Client: The target is the Nudix hydrolase domain of the NAD-capped RNA hydrolase NudC from Pseudomonas putida.

Target sequence: PRISPSMIVLVTRGDEILLARSPRFVTGVYSTLAGFAEPGESAEDCLVREVREEVAVEVKNIQYVGSQCWPFPHSMMLGFHAEYAGGEIVMQPDEIEDAKWFSVHDLPPLPAGRSIARYLIDLY

Starting minibinder sequence: RSQKDYYILWFNALNMYELIVEKYKKEGLSDEEIIEKLTEELVKYFLKEGFSEEEAREFAKYVVYLR

Predicted complex (target, then binder):
């Protein structure tokens, strides 16, 4: 087993989406949340845990959308939409530089068009 | 190198791809010239991140041809 799964999730709330940026991003771009499975987790378990850890938000109605392969070393990124189900954004400061609800009509700089993160945003 | 590090590398490489392509298109380079310049810049990025020349070229190739 050489494929490392990661969960990429767009959290939605009506006409708003939750986007965040890492201090390690080379541009001012905001993106979806991401995390990696731990032993014993389903993809959904991982997704819920990562959203809680990073931004303290609860989600429901998790919906798989698609995947993208990234060859470093052999990652498989699984993309999801998930609905907001509660909580106020509380950032994990070591991982998140900024996290906000953005209106779909007034979006910040977005990820590259070839990324699964951009695909999840564009599809919504 | 951790899984999160690789995710950040992926994210940054794809964003660099778009910026670099846009830059060279504005300069009037052909598609073939753009691919060459893009590959060189991505290789530099991966070398700076500590990868070997062989790894950097392999990674740059995947970024250029990622579907």
């Amino acid at each position: 087993p050489r494929i490392s799964p990661s969960m990429i999730v767009l959290v939605t709330r009506g006409d708003e989406i939750l986007l965040a940026r890492s201090p390690r991003f080379v541009t001012g771009v905001y993106s979806t949340l991401a995390g990696f499975a731990e032993p014993g987790e389903s993809a959904e378990d991982c997704l819920v845990r990562e959203v809680r850890e990073e931004v303290a938000v609860e989600v429901k109605n998790i919906q798989y959308v698609g995947s993208q392969c990234w060859p470093f070393p052999h990652s498989m990124m699984l993309g999801f939409h998930a609905e907001y189900a509660g909580g106020e954004i509380v950032m994990q400061p070591d991982e998140i530089e900024d996290a906000k609800w953005f209106s779909v009509h007034d979006l910040p700089p977005l990820p590259a068009g070839r990324s699964i993160a951009r695909y999840l945003i564009d599809l919504y | 190198r951790s899984q999160k590090d690789y995710y950040i590398l992926w994210f940054n490489a794809l964003n660099m791809y778009e910026l670099i392509v846009e830059k060279y298109k504005k300069e009037g380079l052909s598609d073939e010239e753009i691919i060459e310049k893009l590959t060189e810049e991505l290789v530099k990025y991966f070398l700076k991140e500590g990868f070997s020349e062989e790894e950097a070229r392999e990674f740059a190739k995947y970024v250029v041809y990622l579907r």

Consultant: All the structures and binding outcomes we discuss are computed predictions, not measurements.

Client: What does F59H, in the binder's third helix, do?

Consultant: Predicted binding is unchanged, so the starting design remains our baseline. His59 rests against the target's Phe72 just as phenylalanine did, which suggests that a more polar ring can serve this contact.

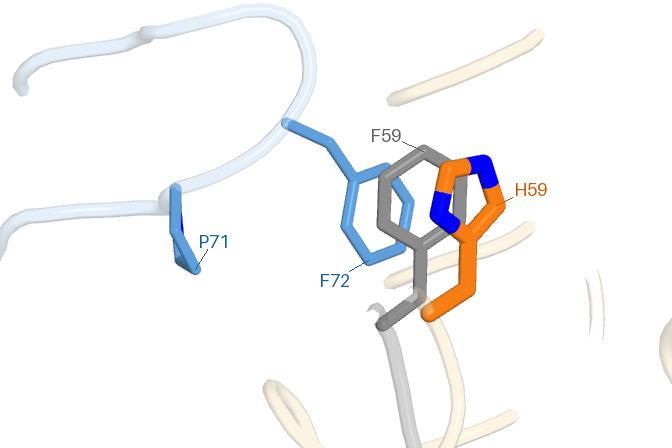
F59H beside target Pro71 and Phe72, with the old side chain gray, the new one orange and target residues blue. Here and below, any dashes link polar atoms that lie close in one sampled model; the text counts only contacts that most of the models share.

Client: What about F11L in the first helix, with Y65E in the third?

Consultant: The pair is predicted to be harmless, but is not kept. Binder Phe11 touches the target's Phe25, Val29, Ser31 and Pro111, whereas the smaller leucine reaches only Phe25 and Pro111. Position 65 has no lasting contact with the target as either tyrosine or glutamate.

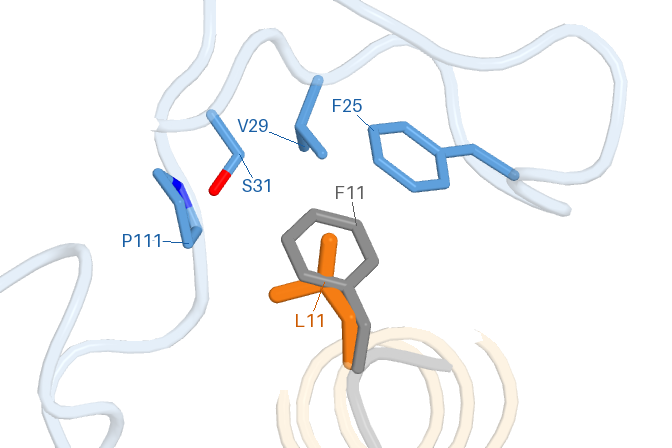
F11L among target Phe25, Val29, Ser31 and Pro111.

Client: And Q3Y with W10T, both in the first helix?

Consultant: Predicted binding is about the same, and the baseline stays. Tyr3 keeps glutamine's contact with target Phe36 and extends to Ser4 and Pro73. Thr10, though much smaller than tryptophan, still meets target Trp70 and adds a hydrogen bond to it. A gain at one position could be masking a loss at the other.

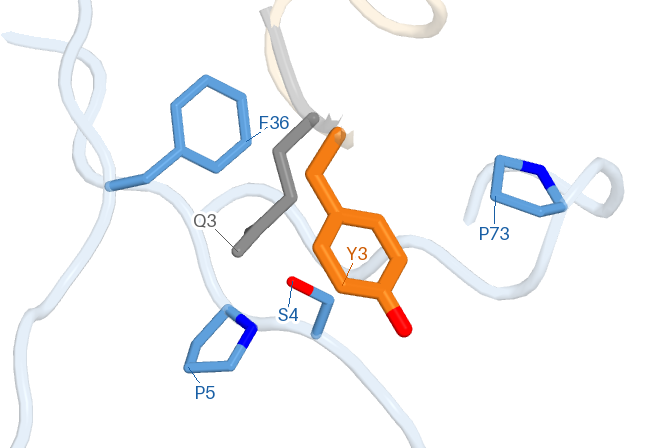
Q3Y near target Ser4, Pro5, Phe36 and Pro73.

Client: How do F59I and Y62W fare together in the third helix?

Consultant: They leave predicted binding unchanged and are not adopted. Ile59 takes over the contact with target Phe72, so an aromatic ring seems unnecessary there. Trp62 lies against target Pro71 as tyrosine did, and its larger ring finds no additional partner.

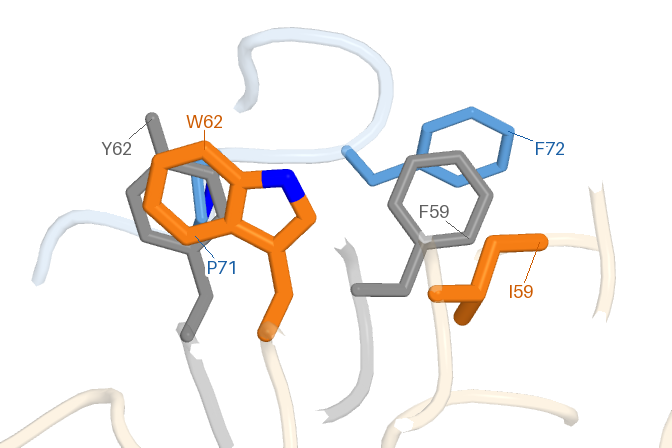
Y62W and F59I beside target Pro71 and Phe72.

Client: What happens with W10F alone?

Consultant: This design is a better predicted binder and becomes the baseline. Tryptophan leaned on target Trp70, while Phe10 touches both Trp70 and Phe72. Elsewhere, binder Leu14 also reaches Trp70, and the backbone of binder Val64 hydrogen-bonds to target Arg114. My inference is that a compact, nonpolar ring settles better into this aromatic patch than the bulky indole.

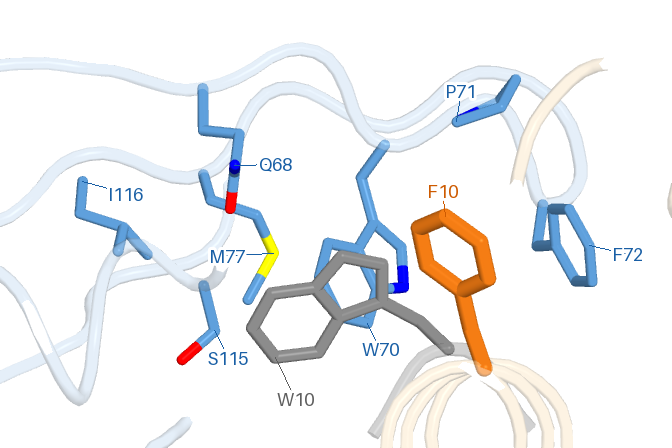
W10F with surrounding target residues, including Gln68, Trp70, Phe72 and Met77.

Client: Suppose we add I8H in the first helix and F59Y in the third?

Consultant: Predicted binding holds level, and neither is carried forward. His8 retains the binder isoleucine's contacts with target Arg24 and Phe25 and adds a hydrogen bond to Ser22. Tyr59 still sits against target Phe72. A new hydrogen bond may only repay the cost of taking a polar group out of water.

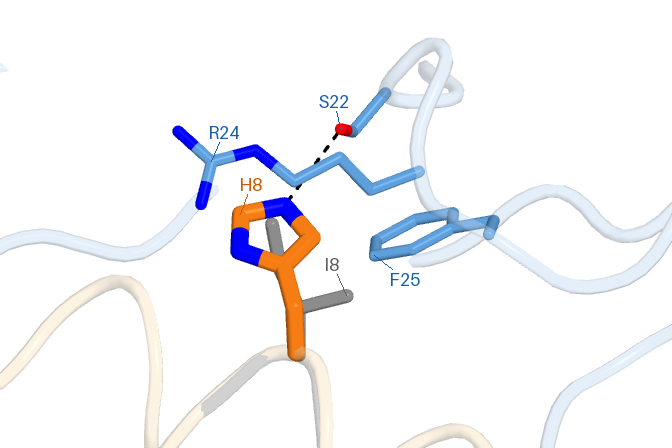
I8H next to target Ser22, Arg24 and Phe25.

Client: What does reversing a first-helix charge with E18R do?

Consultant: It is predicted to be harmful, so Glu18 stays. Glutamate touches target Ala112 and hydrogen-bonds to the backbone of Gly113. Arginine keeps the Ala112 contact and bonds to the backbone of target Leu110 instead, but brings its positive charge close to target Arg118. That repulsion, along with the lost Gly113 bond, is a plausible cause.

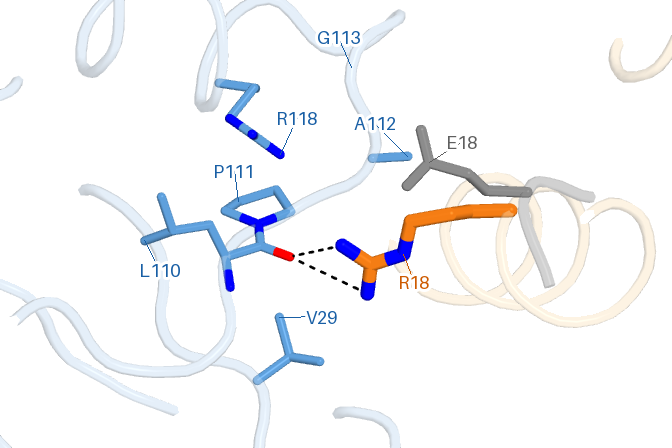
E18R near target Leu110, Ala112, Gly113 and Arg118.

Client: And L14Q, a turn earlier on that helix?

Consultant: The mutation is predicted to be harmless, and the baseline keeps leucine. Leu14 contacts target Trp70 and Ser115, while glutamine holds only Trp70. The position appears to tolerate a neutral polar side chain of similar size.

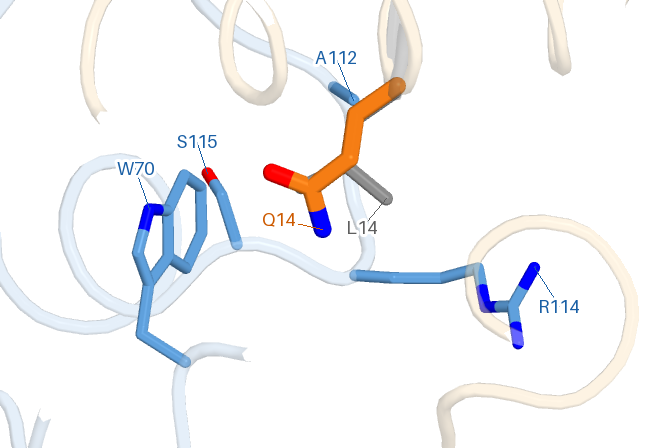
L14Q beside target Trp70, Ala112, Arg114 and Ser115.

Client: How about V64D, near the end of the third helix?

Consultant: There is no real change in predicted binding, so valine remains. Its backbone hydrogen bond to target Arg114 is lost, and Asp64 only grazes that arginine. Placing opposite charges near each other does not guarantee a salt bridge.

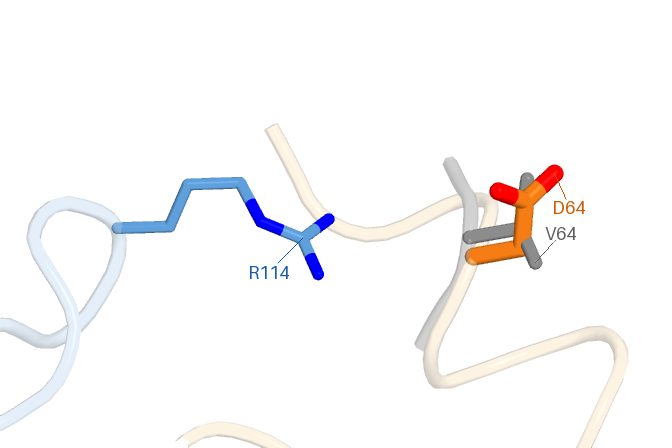
V64D near target Arg114.

Client: What if the first helix takes two tryptophans, Y7W and F11W?

Consultant: Predicted binding is reduced, and both are dropped. Binder Tyr7 nestles among the target's Ile8, Phe25, Ala34, Trp70 and Met77; tryptophan keeps Trp70 and Met77 and gains Phe36, but gives up the rest. Trp11 trades target Val29 for Ala117. The larger rings may fit these sites less well, though either mutation could be responsible.

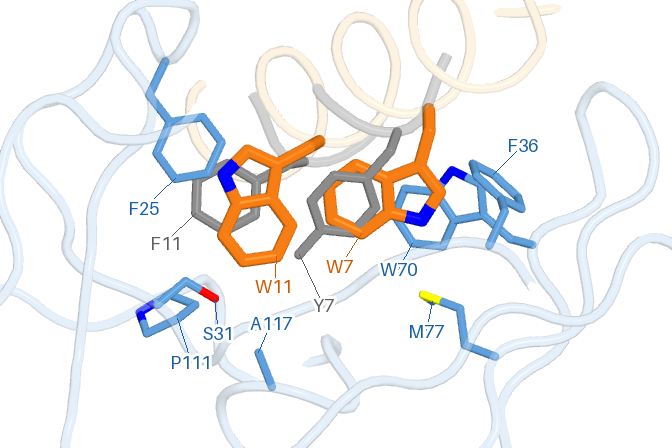
F11W and Y7W among target Phe25, Ser31, Phe36, Trp70, Met77, Pro111 and Ala117.

Client: What comes of Q3R with N15Q, also in the first helix?

Consultant: Predicted binding is slightly improved, and both enter the baseline. Arg3 keeps the contact with target Phe36, adding a hydrogen bond to Ser4 and a salt bridge with Glu38. Gln15 preserves asparagine's contacts with target Val26 and Ala112, including the bond to the Ala112 backbone, and also reaches Pro111. Extra length may help at both positions, but their contributions cannot be separated.

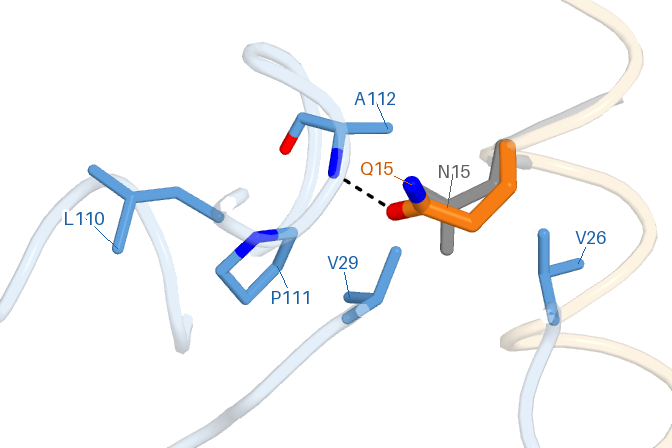
N15Q beside target Val26, Val29, Leu110, Pro111 and Ala112.

Client: And K4R in the first helix, with L66N in the binder's tail?

Consultant: Together they are predicted to be helpful, and this design becomes the baseline. Lys4 formed a salt bridge with target Glu95. Arg4 pairs with both Glu54 and Glu95, hydrogen-bonds to the backbone of target Ala34 and lies against Phe36. Position 66 makes the same backbone bond to target Arg114 as before. Arginine's broad, flat charged group suits a site with several acceptors, although this design does not isolate its effect.

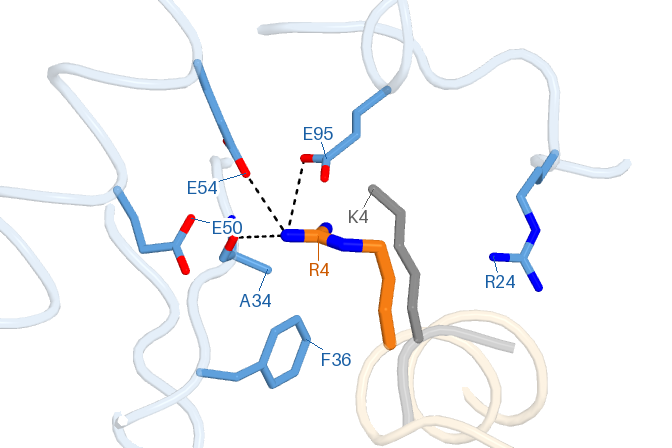
K4R among target Ala34, Phe36, Glu50, Glu54 and Glu95.

Client: What does Y62K do in the third helix?

Consultant: It makes a poorer predicted binder, so tyrosine is retained. In this baseline, Tyr62 hydrogen-bonds to the backbone of target Cys69 and spreads across Trp70, Pro71 and Phe72. Lysine touches only Pro71. Since tryptophan was tolerated earlier, this surface probably favors a broad ring over a flexible, charged chain.

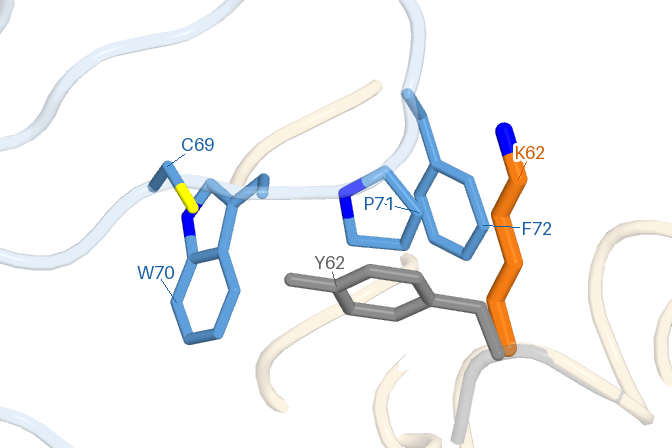
Y62K against target Cys69, Trp70, Pro71 and Phe72.

Client: How does R4K with L19S, both in the first helix, compare?

Consultant: Predicted binding is reduced, and the baseline stands. Lys4 keeps only the salt bridge with target Glu95, giving up Glu54, Ala34 and Phe36. Binder Leu19 merely brushed target Thr27, and serine makes no stable contact. With the earlier K4R design, this points toward arginine mattering at position 4, though each comparison includes a second mutation.

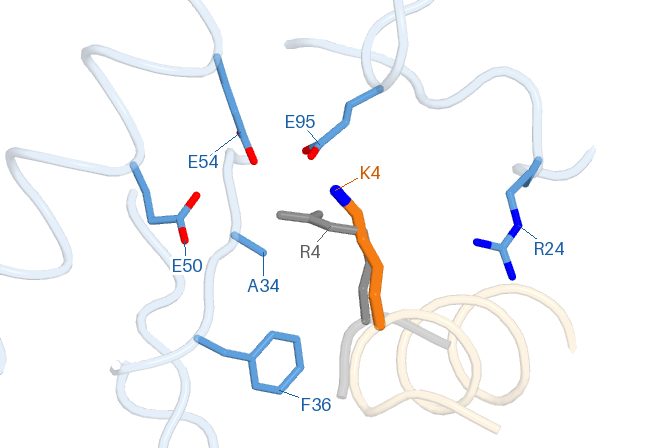
R4K among target Ala34, Phe36, Glu50, Glu54 and Glu95.

Client: What about F11L paired with L14E?

Consultant: This pair is predicted to be harmful and is not kept. Leu11 holds target Phe25 but loses Val29, Ser31 and Pro111. Glu14 replaces leucine's packing against target Arg114 and Ser115 with a salt bridge to Arg114, while binder Arg3 loses its bridge to target Glu38. F11L was tolerated earlier, when it still reached Pro111, so the cost could come from thinner packing here, the new charge, or both.

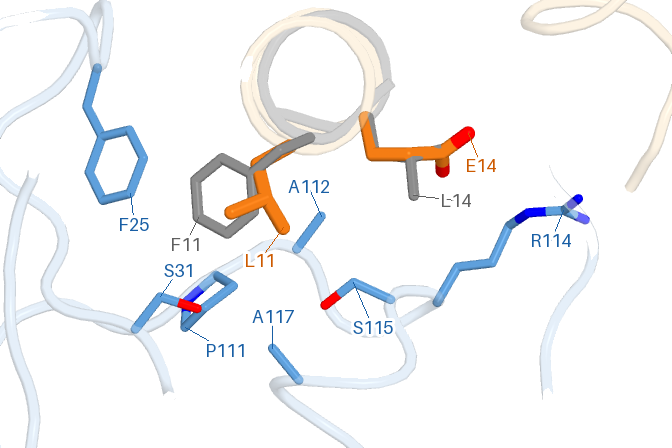
F11L and L14E near target Phe25, Ser31, Pro111, Arg114 and Ser115.

Client: And F11L with its neighbor F10Y?

Consultant: The result is a poorer predicted binder, so both phenylalanines stay. Tyr10 keeps the contacts with target Gln68, Trp70 and Met77, reaches Ser115 and Ile116, and hydrogen-bonds to Gln68 and the Ile116 backbone. Leu11 again retains only target Phe25. Lost packing at position 11 may outweigh those gains, or burying the hydroxyl may itself be costly.

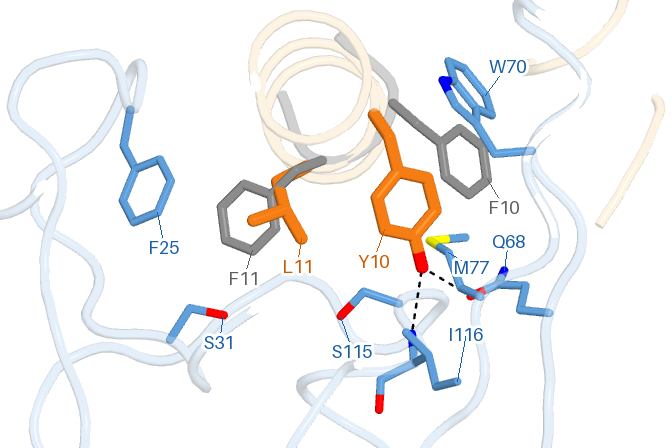
F10Y and F11L among target Phe25, Gln68, Trp70, Met77, Ser115 and Ile116.

Client: What happens with F11H and Y62K together?

Consultant: Predicted binding is reduced, and neither is adopted. His11 touches target Phe25 and hydrogen-bonds to Ser31, but loses Val29 and Pro111. Lys62 contacts target Pro71 and bonds to its backbone, leaving Cys69, Trp70 and Phe72. Y62K was already unfavorable alone, so histidine's own effect is unclear.

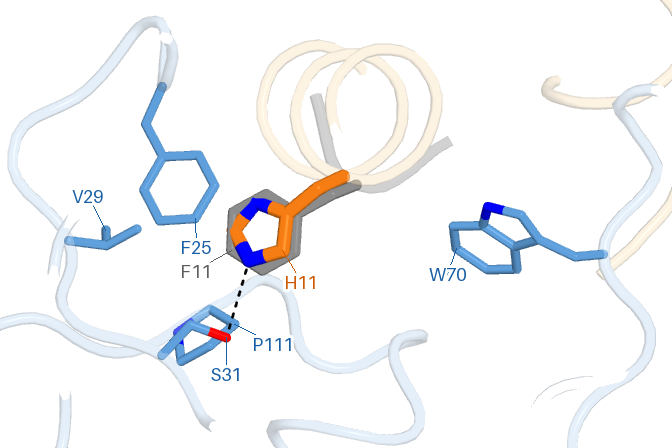
F11H near target Phe25, Val29, Ser31, Trp70 and Pro111.

Client: Which design comes out best overall?

Consultant: The one carrying Q3R, K4R, W10F, N15Q and L66N. It is a far better predicted binder than the start, with moderate confidence in the modelled interface.

Its sequence is: RSRRDYYILFFNALQMYELIVEKYKKEGLSDEEIIEKLTEELVKYFLKEGFSEEEAREFAKYVVYNR

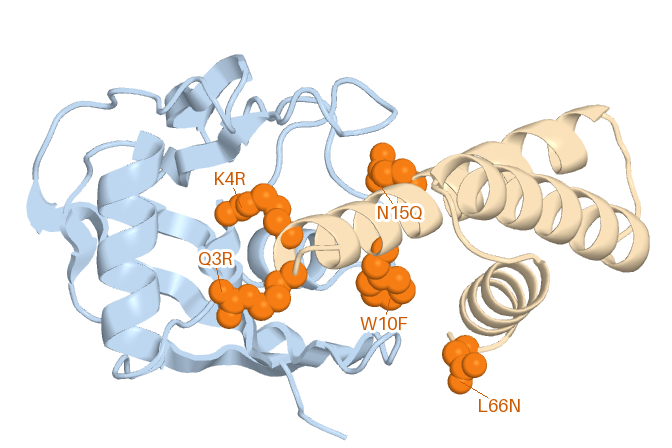
The whole final complex, with the target pale blue, the binder pale orange and side chains that differ from the start as orange spheres.

Client: So what does this target want from a binder?

Consultant: The predictions favor an interface carried mainly by the first helix, with an aromatic center. Binder Tyr7 sits on target Ile8, Ala34, Phe36 and Met77; binder Phe10 on target Gln68, Trp70 and Met77; and binder Phe11 on target Phe25, Val29, Ser31 and Pro111. Phenylalanine over tryptophan at position 10 is the one gain traced to a single mutation.

Around that center, they favor arginines at binder positions 3 and 4, facing target Glu38, Glu54 and Glu95, with Gln15 and Glu18 bonding to the target backbone at Ala112 and Gly113. Binder Asp5 and Asn12 engage the target loop around Arg24, though neither is varied here. On the third helix, a ring is favored at position 62, over target Trp70 to Phe72, while position 59 accepts several side chains.

The predictions argue against arginine at 18, lysine at 62 and tryptophans at both 7 and 11. Replacing Phe11 or putting a charge at 14 also looks risky, although that evidence comes only from paired mutations. An extra hydrogen bond or salt bridge does not reliably improve predicted binding, especially when nonpolar packing is lost alongside it.